# A minibinder on the strand and helix face of a poly(A) polymerase

The binder covers a surface of the Lachnospiraceae poly(A) polymerase where a largely polar strand runs through a short loop into a helix rich in hydrophobic side chains. The sequence shown may represent just one domain of the enzyme.

Target sequence: MKLKKNINVQAFLETVKKCDGNVYFKTIEGDQLNLKSLLSQYILVSIIENRELIRNGIIEYSMEADAPMLAQFLE

Starting binder, 91 residues: SIEEDLRRVARLVKRAVSGLAGIPLKDIEVRMESARRARVNYINRGRPEHVLIKVDGTLVNIYYNGGEPAPTFQNLASAIKSLQSLVDFLQ

Here is the predicted structure of the unmutated complex.
């Protein structure tokens, strides 16, 4: 699943903090950011500010119970 | 070379830590432990912390304080690109 365009990035990352499982952002090149990691969160923020790099990345989550909270940010 | 690119990654991690944690660059140590392993050491709020960077095959794994979930990059070039973007964002 992909991030929606023009999401509130801070709200998304705050929601990730509330998740019980891991939440990953994966690039098409295969890089993986575990968004439970602070360093990964800041890398994501830096990439989103360069908008054109995000288009093909996907969000994955390890716990299905987290899906309802994340759904508002995903397309 | 792998070692030269890994040193570049370690220096970028040092700059990122400086910007994120507000620690002067002079207080952050980069230590090359091998051609495929680097460590970034610093004191954060009175506690010793470190970032460990390991090259395993082509993969670059970055560990914050001893094995928590970390970025995994497909190769050193990807790690450099992403970390440079972060450093630029923090300036």
């Amino acid at each position: 699943m992909k991030l929606k365009k023009n999401i509130n990035v801070q709200a998304f990352l705050e929601t990730v903090k509330k998740c019980d499982g891991n939440v990953y952002f994966k690039t098409i090149e295969g890089d993986q950011l575990n968004l439970k990691s602070l360093l990964s969160q800041y890398i994501l923020v830096s990439i989103i500010e360069n908008r054109e790099l995000i288009r093909n990345g996907i969000i994955e989550y390890s716990m299905e119970a987290d899906a309802p909270m994340l759904a508002q940010f995903l397309e | 070379s792998i070692e030269e690119d890994l040193r570049r990654v370690a220096r970028l991690v040092k700059r990122a830590v400086s910007g994120l944690a507000g620690i002067p660059l002079k207080d952050i140590e980069v230590r090359m432990e091998s051609a495929r392993r680097a460590r970034v050491n610093y004191i954060n709020r009175g506690r010793p912390e470190h970032v460990l960077i390991k090259v395993d095959g082509t993969l670059v794994n970055i560990y914050y304080n001893g094995g928590e979930p970390a970025p995994t990059f497909q190769n050193l070039a990807s790690a450099i690109k992403s970390l440079q973007s972060l450093v630029d964002f923090l300036q």

The target's strand spans Gly30 to Asn34, its loop includes Lys36 and Ser37, and its helix presents Leu38, Leu39, Tyr42, Ile43, Val45 and Ser46. The binder lays its fifth strand alongside the target's strand and brings both of its helices against the target's helix. All structures and effects on binding described here come from computed models of the complex and their scoring, not from measurement. Every replacement is in the binder, and each mutant is compared with the current lead, initially the starting design.

## 1. p.Pro69Ala

With p.Pro69Ala, predicted binding is essentially unchanged. This loop proline only grazes the target's Asn34, and alanine does the same, so removing the ring seems to cost little. The starting design remains the current lead.

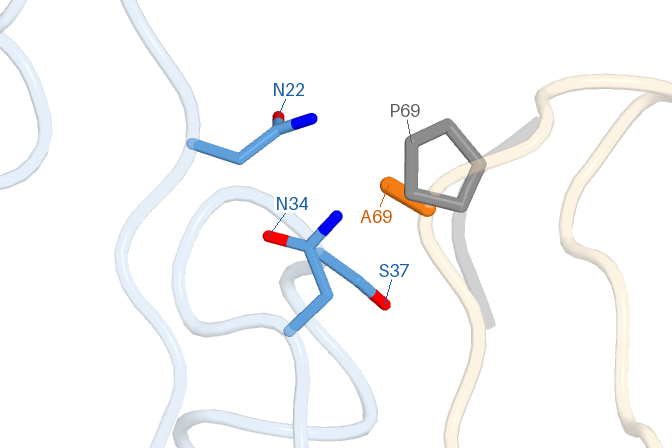
The p.Pro69Ala site, with the old side chain in gray, the new one in orange, and target residues Asn22, Asn34 and Ser37 in blue. Each close-up shows one of several predicted models, with close polar atoms joined by dashes; the description keeps to bonds found in a majority of the models.

## 2. p.Leu86Met

The replacement p.Leu86Met, in the second helix, scores about level with the current lead and is not kept. Leucine rests on the target's Tyr42, Ile43 and Ser46; methionine trades Ser46 for Leu39, while binder Leu90 gains contact with target Tyr42. Either hydrophobic side chain appears to suit this patch.

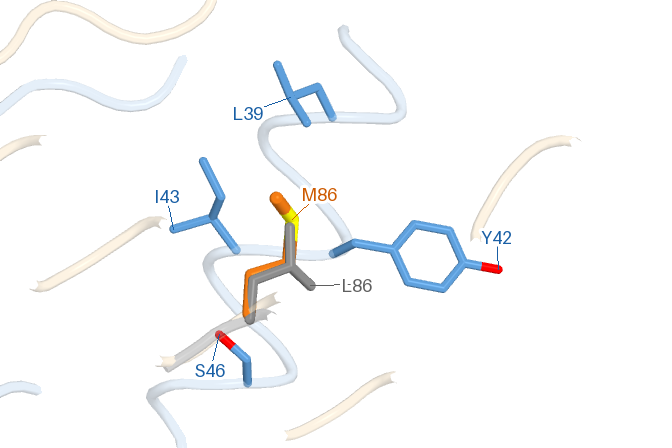
The p.Leu86Met site with target Leu39, Tyr42, Ile43 and Ser46.

## 3. p.Phe73Asn and p.Phe89His

Together, p.Phe73Asn and p.Phe89His are predicted to bind far worse and are dropped. In the current lead, Phe73 of the fifth strand lies against target Asp31, and Phe89 of the second helix covers target Val45 and Ser46. The mutant cannot be placed reliably, so its contacts are unknown. Making both sites more polar probably sacrifices packing, though their contributions cannot be separated here.

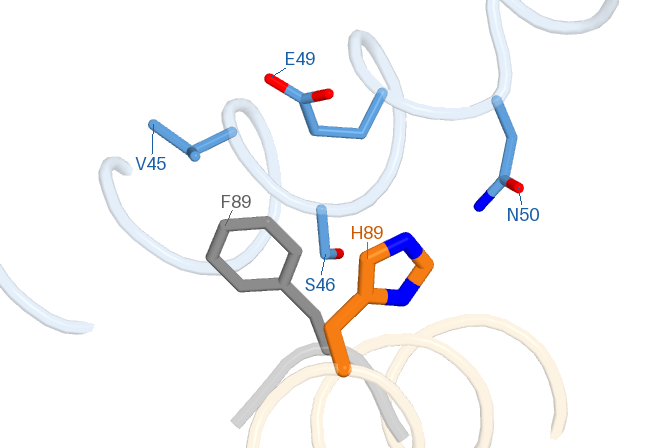
The p.Phe89His replacement, overlaid on the earlier design's pose, with target Val45, Ser46, Glu49 and Asn50.

## 4. p.Leu20Met

The modelled interaction gets stronger with p.Leu20Met, and this mutant becomes the current lead. From the first helix, leucine meets the target's Tyr42, whereas methionine also reaches Leu38 and Leu39. Binder Leu90 settles against the same tyrosine. The longer, unbranched side chain presumably follows this hydrophobic surface more closely.

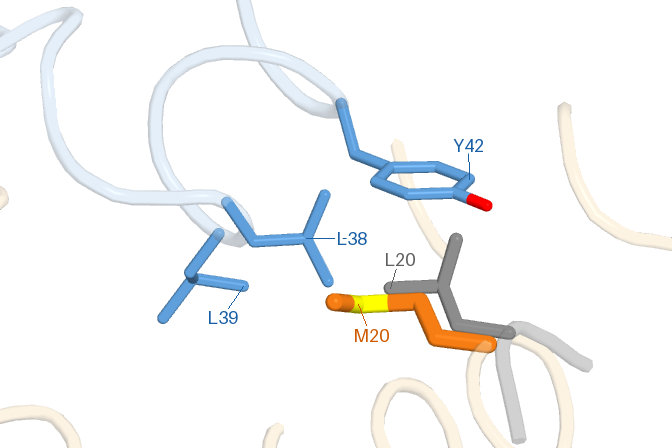
The p.Leu20Met site with target Leu38, Leu39 and Tyr42.

## 5. p.Thr72Leu

Introducing p.Thr72Leu makes no appreciable difference to the score, and threonine stays. Both residues join the fifth strand to target Gln32 by hydrogen bonding between main chains, which probably explains why the threonine hydroxyl can be spared.

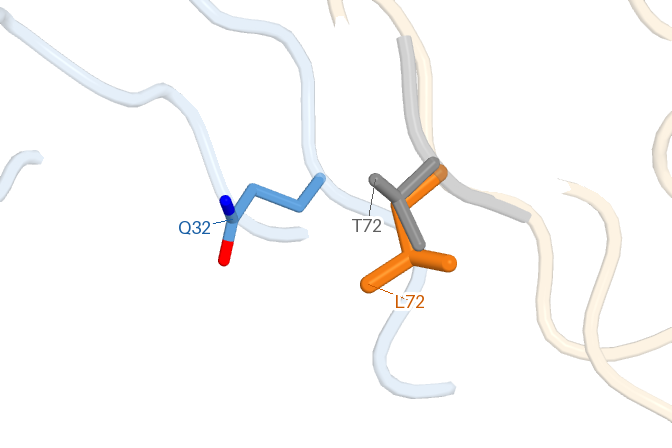
The p.Thr72Leu site beside target Gln32.

## 6. p.Ile62Val and p.Leu90Phe

The mutant carrying p.Ile62Val and p.Leu90Phe is inferior by the score and is set aside. In the fourth strand, valine brushes target Leu39 much as isoleucine does, and in the second helix, phenylalanine takes over leucine's contact with target Tyr42. These similar contacts do not explain the decline, and either replacement could be responsible.

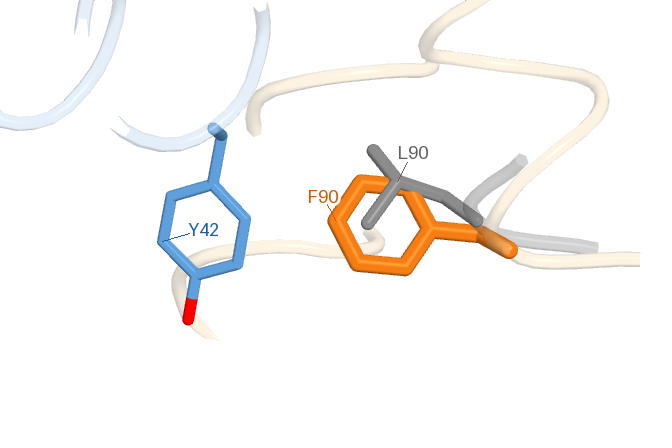
The p.Leu90Phe site beside target Tyr42.

## 7. p.Glu68Asn and p.Phe73Lys

Combining p.Glu68Asn with p.Phe73Lys makes the modelled interaction much weaker, so neither is retained. Beforehand, the binder's loop residue Glu68 hydrogen bonds to target Asn22, and its Phe73 rests on target Asp31. Afterwards, no dependable arrangement of the complex emerges. Lysine might look like a partner for that aspartate, but it lacks the ring's flat packing surface; shortening and neutralising the glutamate may also contribute.

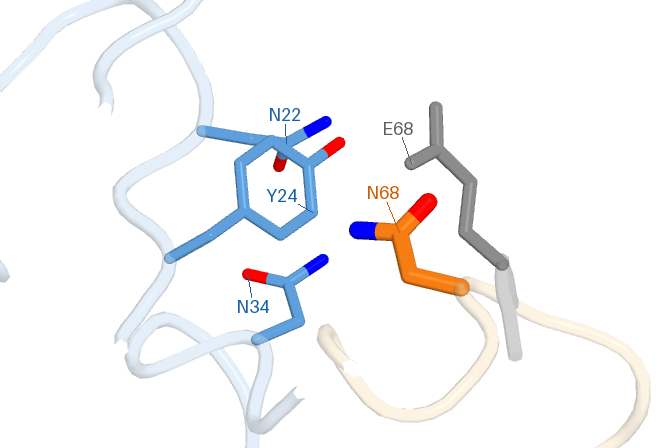
The p.Glu68Asn replacement, superposed on the earlier design's pose, with target Asn22, Tyr24 and Asn34.

## 8. p.Ala70His and p.Ser85Thr

With p.Ala70His and p.Ser85Thr, the design is predicted to bind better, and both enter the current lead. The loop alanine sits against target Asn34, while histidine only skims the target's Gln32, Asn34, Ser37 and Ser40. In the second helix, serine scarcely reaches target Ser46 and Ile47, but threonine, with its extra methyl group, packs against Ser46.

Elsewhere, binder Ile62, Tyr64 and Pro69 gain packing on target Leu39, Leu38 and Asn34, respectively, and binder Pro71 loses target Ile43. The benefit may come from this wider resettling, and cannot be assigned to either replacement alone.

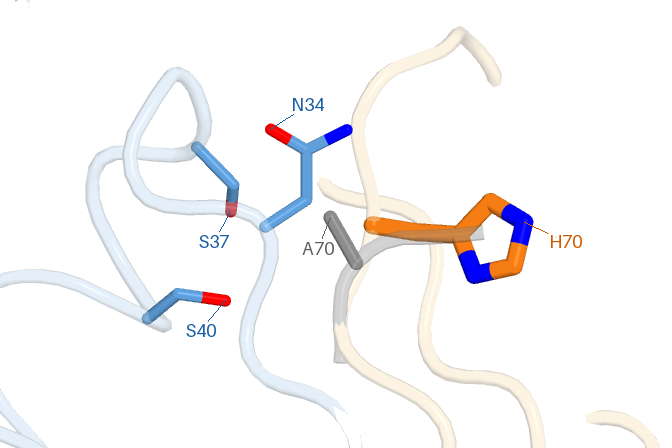
The p.Ala70His site with target Asn34, Ser37 and Ser40.

## 9. p.His70Leu

By the score, p.His70Leu is far inferior, and histidine stays. Leucine makes the same glancing contacts with target Gln32, Asn34, Ser37 and Ser40, while binder Ile62 comes away from target Leu39. A bulky nonpolar group may be poorly suited to these polar neighbours, although the contacts hardly account for so large a drop.

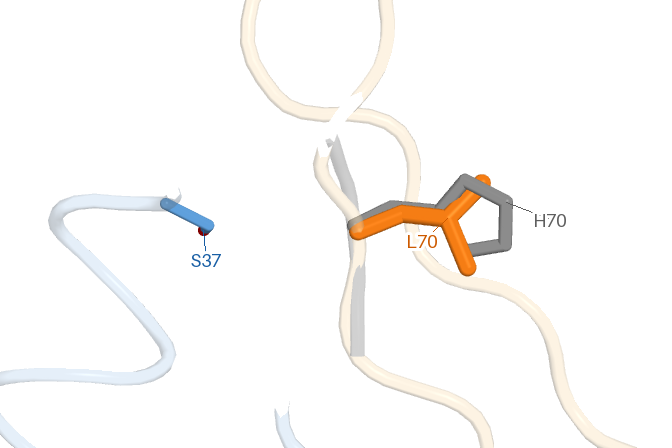
The p.His70Leu site beside target Ser37.

## 10. p.Pro69Phe

The replacement p.Pro69Phe strengthens the modelled interaction and is carried forward. By now the loop proline lies against target Asn34, Lys36 and Ser37, and phenylalanine keeps those partners. Further away, binder Lys81 forms a salt bridge with target Glu29. The broad ring may cover the target's loop more fully, including the aliphatic part of its lysine, which would fit the lack of benefit from alanine earlier.

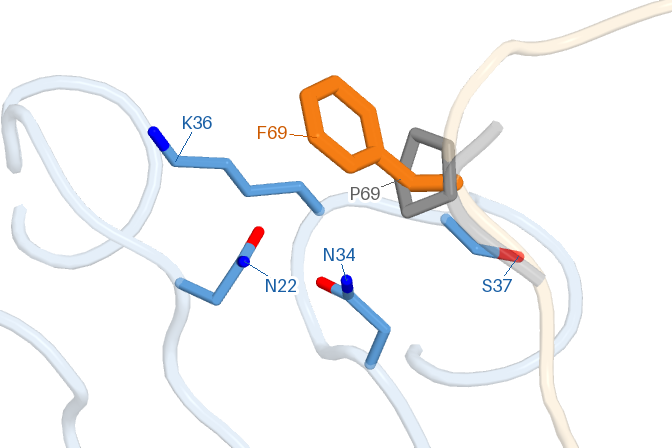
The p.Pro69Phe site with target Asn22, Asn34, Lys36 and Ser37.

## 11. p.Tyr64Val

Predicted binding holds steady with p.Tyr64Val, which is not adopted. This fourth-strand tyrosine leans on target Leu38, whereas valine only just reaches target Leu39, and binder Pro71 loses its packing on target Leu33. The ring seems dispensable, perhaps because binder Met20 also covers that part of the target's helix.

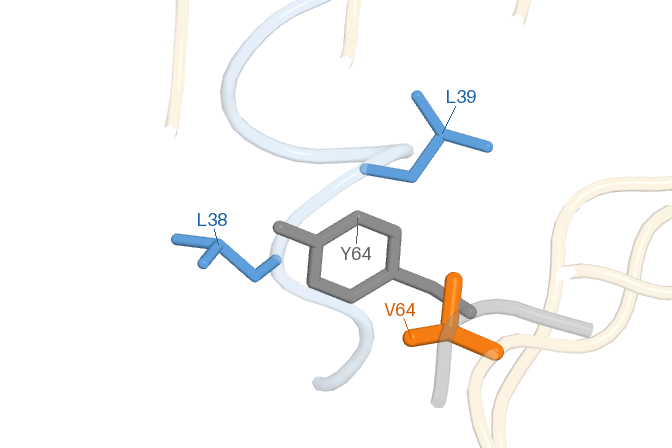
The p.Tyr64Val site with target Leu38 and Leu39.

## 12. p.Met20Tyr and p.Pro71Gln

A mutant with p.Met20Tyr and p.Pro71Gln is predicted to bind worse, so the current lead stands. Tyrosine preserves methionine's contacts with target Leu38, Leu39 and Tyr42. In the fifth strand, glutamine keeps proline's contact with target Leu33 but exchanges packing on Leu39 for hydrogen bonds to the target's Ser37 and Ser40.

Binder Tyr64 gains contact with target Ser37, and binder Gln74 bonds to the backbone of target Gly30. However, binder Ile62 and Thr85 lose their packing, and the salt bridge to target Glu29 disappears. The added hydrogen bonds apparently fail to offset these losses, whichever replacement causes them.

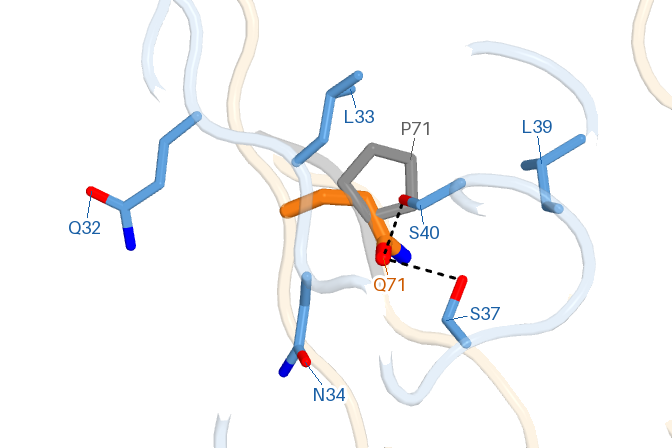
The p.Pro71Gln site with target Gln32, Leu33, Asn34, Ser37, Leu39 and Ser40.

## 13. p.His70Ala and p.Pro71Ala

Pairing p.His70Ala with p.Pro71Ala leaves the modelled interaction about as strong as before, and the current lead is unchanged. In place of histidine's light contacts, binder Ala70 uses its main chain to hydrogen bond with the target's Asn34 backbone and Ser40. Binder Ala71 gives up proline's packing on target Leu33 and Leu39, merely grazing Gln32, Leu33 and Ser40.

Binder Tyr64 shifts from target Leu38 to Ser37 and Leu39, bonding to the latter's backbone, while binder Met20 and Phe69 lose target Leu38 and Lys36, respectively. New hydrogen bonding plausibly balances the lost packing.

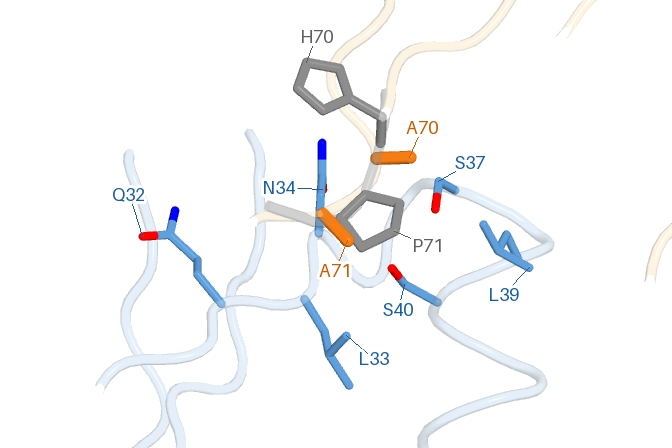
The p.His70Ala and p.Pro71Ala sites with target Gln32, Leu33, Asn34, Ser37, Leu39 and Ser40.

## 14. p.Ala21His

The score hardly moves with p.Ala21His, and alanine is retained. This first-helix alanine has no consistent contact with the target, and histidine only brushes target Leu38. The position appears too peripheral to add much.

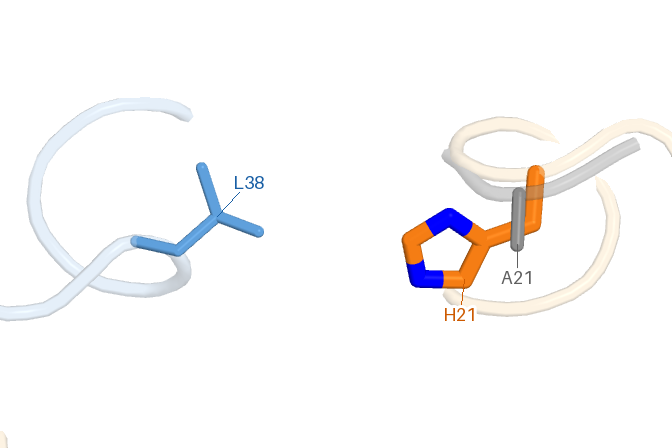
The p.Ala21His site beside target Leu38.

## 15. p.Gln74Asn

The p.Gln74Asn mutant is predicted to bind about as well as the current lead and does not displace it. Both loop residues rest on target Gly30 and hydrogen bond through their backbone to target Asp31. The shorter asparagine also packs against target Glu29 and bonds to its main chain. That may bring little net gain because such polar groups can bond to water instead.

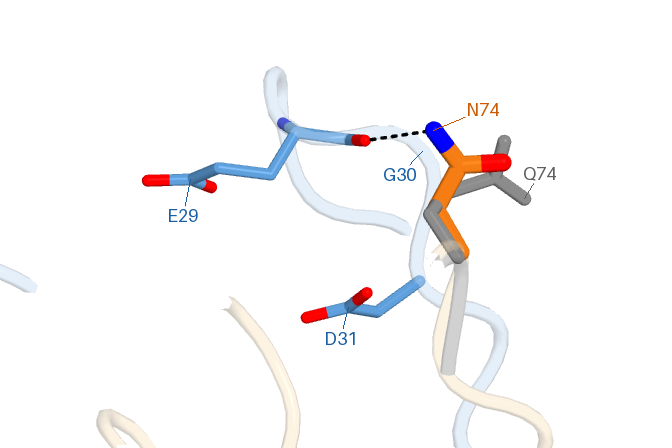
The p.Gln74Asn site with target Glu29, Gly30 and Asp31.

## 16. p.Phe69Asp

With p.Phe69Asp the modelled interaction gets weaker, so phenylalanine stays. Aspartate still contacts target Asn34, Lys36 and Ser37, and adds hydrogen bonds to Asn34 and, through its backbone, Ser37. Even with a lysine nearby, the smaller surface and the cost of stripping water from a carboxylate probably outweigh those bonds.

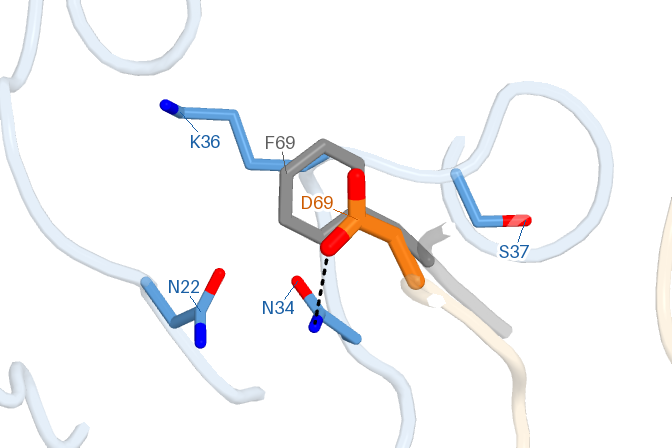
The p.Phe69Asp site with target Asn22, Asn34, Lys36 and Ser37.

## 17. p.Thr72His

The design bearing p.Thr72His is predicted to bind far worse and is discarded. Main-chain pairing with target Gln32 survives, and binder Gln74 gains a hydrogen bond to the backbone of target Gly30. However, binder Pro71 leaves target Leu33, and binder Lys81 loses its salt bridge to target Glu29. Since leucine is tolerated in an earlier lead, the rigid imidazole may disturb how the strand sits, though the contacts only partly explain the size of the effect.

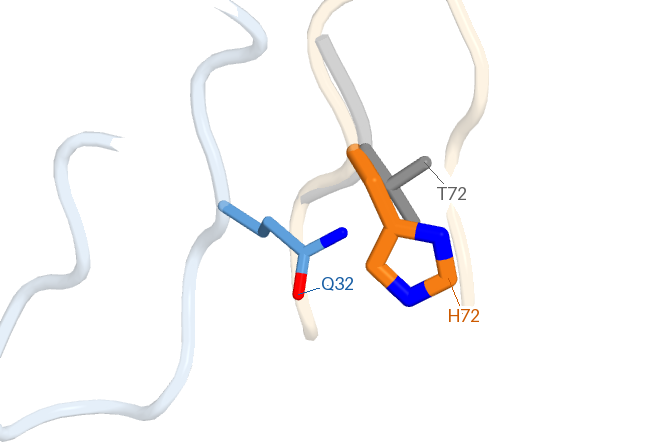
The p.Thr72His site beside target Gln32.

## 18. p.Phe73Val

On its own, p.Phe73Val is far inferior by the score and is not kept. Phenylalanine spans the target's Asp31 and Leu33, and with valine the model finds no trustworthy placement for the binder. Valine is hydrophobic and well suited to strands, so the ring's reach and area are probably what matter. This also fits the large declines in both double mutants that remove it.

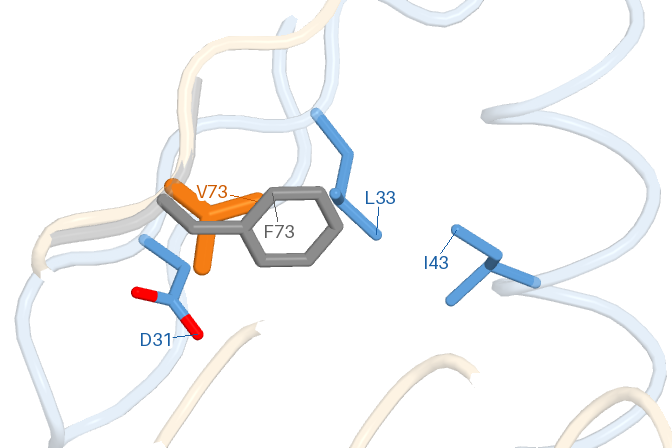
The p.Phe73Val replacement, overlaid on the earlier design's pose, with target Asp31, Leu33 and Ile43.

## 19. p.Tyr64Phe

After p.Tyr64Phe, predicted binding is much the same, and tyrosine remains. Without its hydroxyl, the ring switches from target Leu38 to Leu39, and binder Phe73 picks up target Ile43. As with valine here, the contacts rearrange without evident advantage.

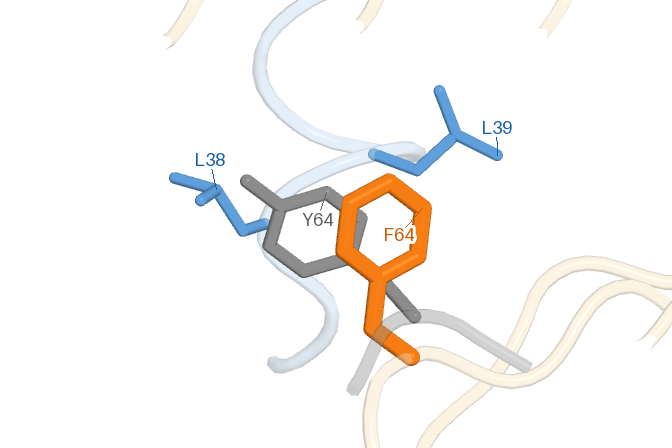
The p.Tyr64Phe site with target Leu38 and Leu39.

## The resulting design and the target's preferences

The best design is mutant 10, which carries p.Leu20Met, p.Pro69Phe, p.Ala70His and p.Ser85Thr. It is predicted to bind far better than the starting design, and its interface is modelled with confidence.

Final binder: SIEEDLRRVARLVKRAVSGMAGIPLKDIEVRMESARRARVNYINRGRPEHVLIKVDGTLVNIYYNGGEFHPTFQNLASAIKSLQTLVDFLQ

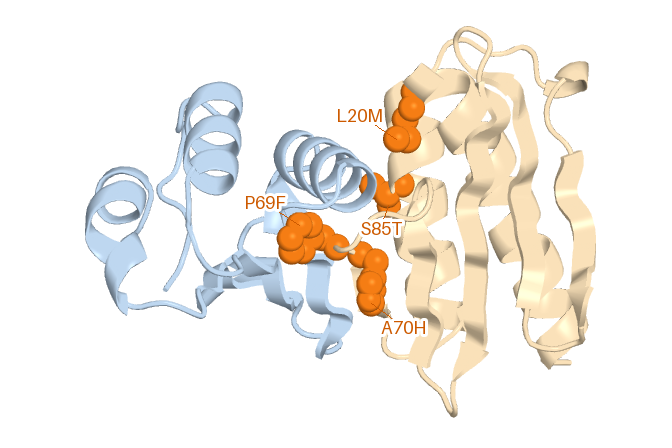
The whole final complex, with the target in pale blue, the binder in pale orange and side chains that differ from the start as orange spheres.

Along the target's strand, the predictions favor backbone pairing between binder residue 72 and target Gln32, with binder Phe73 covering target Asp31 and Leu33. The binder's Gln74 and Ser78 add hydrogen bonds to that aspartate, and its Lys81 pairs with target Glu29. Over the target's loop, phenylalanine is preferred at binder position 69. Binder His70 and Thr85 are favored as a pair, although alanines at binder positions 70 and 71 together do about as well as histidine and proline.

On the target's helix, the models favor hydrophobic cover: a flexible methionine at binder position 20 across target Leu38, Leu39 and Tyr42, alongside binder Leu86, Phe89 and Leu90. Binder positions 21, 64, 74 and 86 tolerate the alternatives tried.

In the binder, the predictions argue most strongly against removing the ring at 73, or placing leucine at 70 or histidine at 72. They also disfavor aspartate at 69, where extra hydrogen bonds appear to be a poor exchange for broad packing.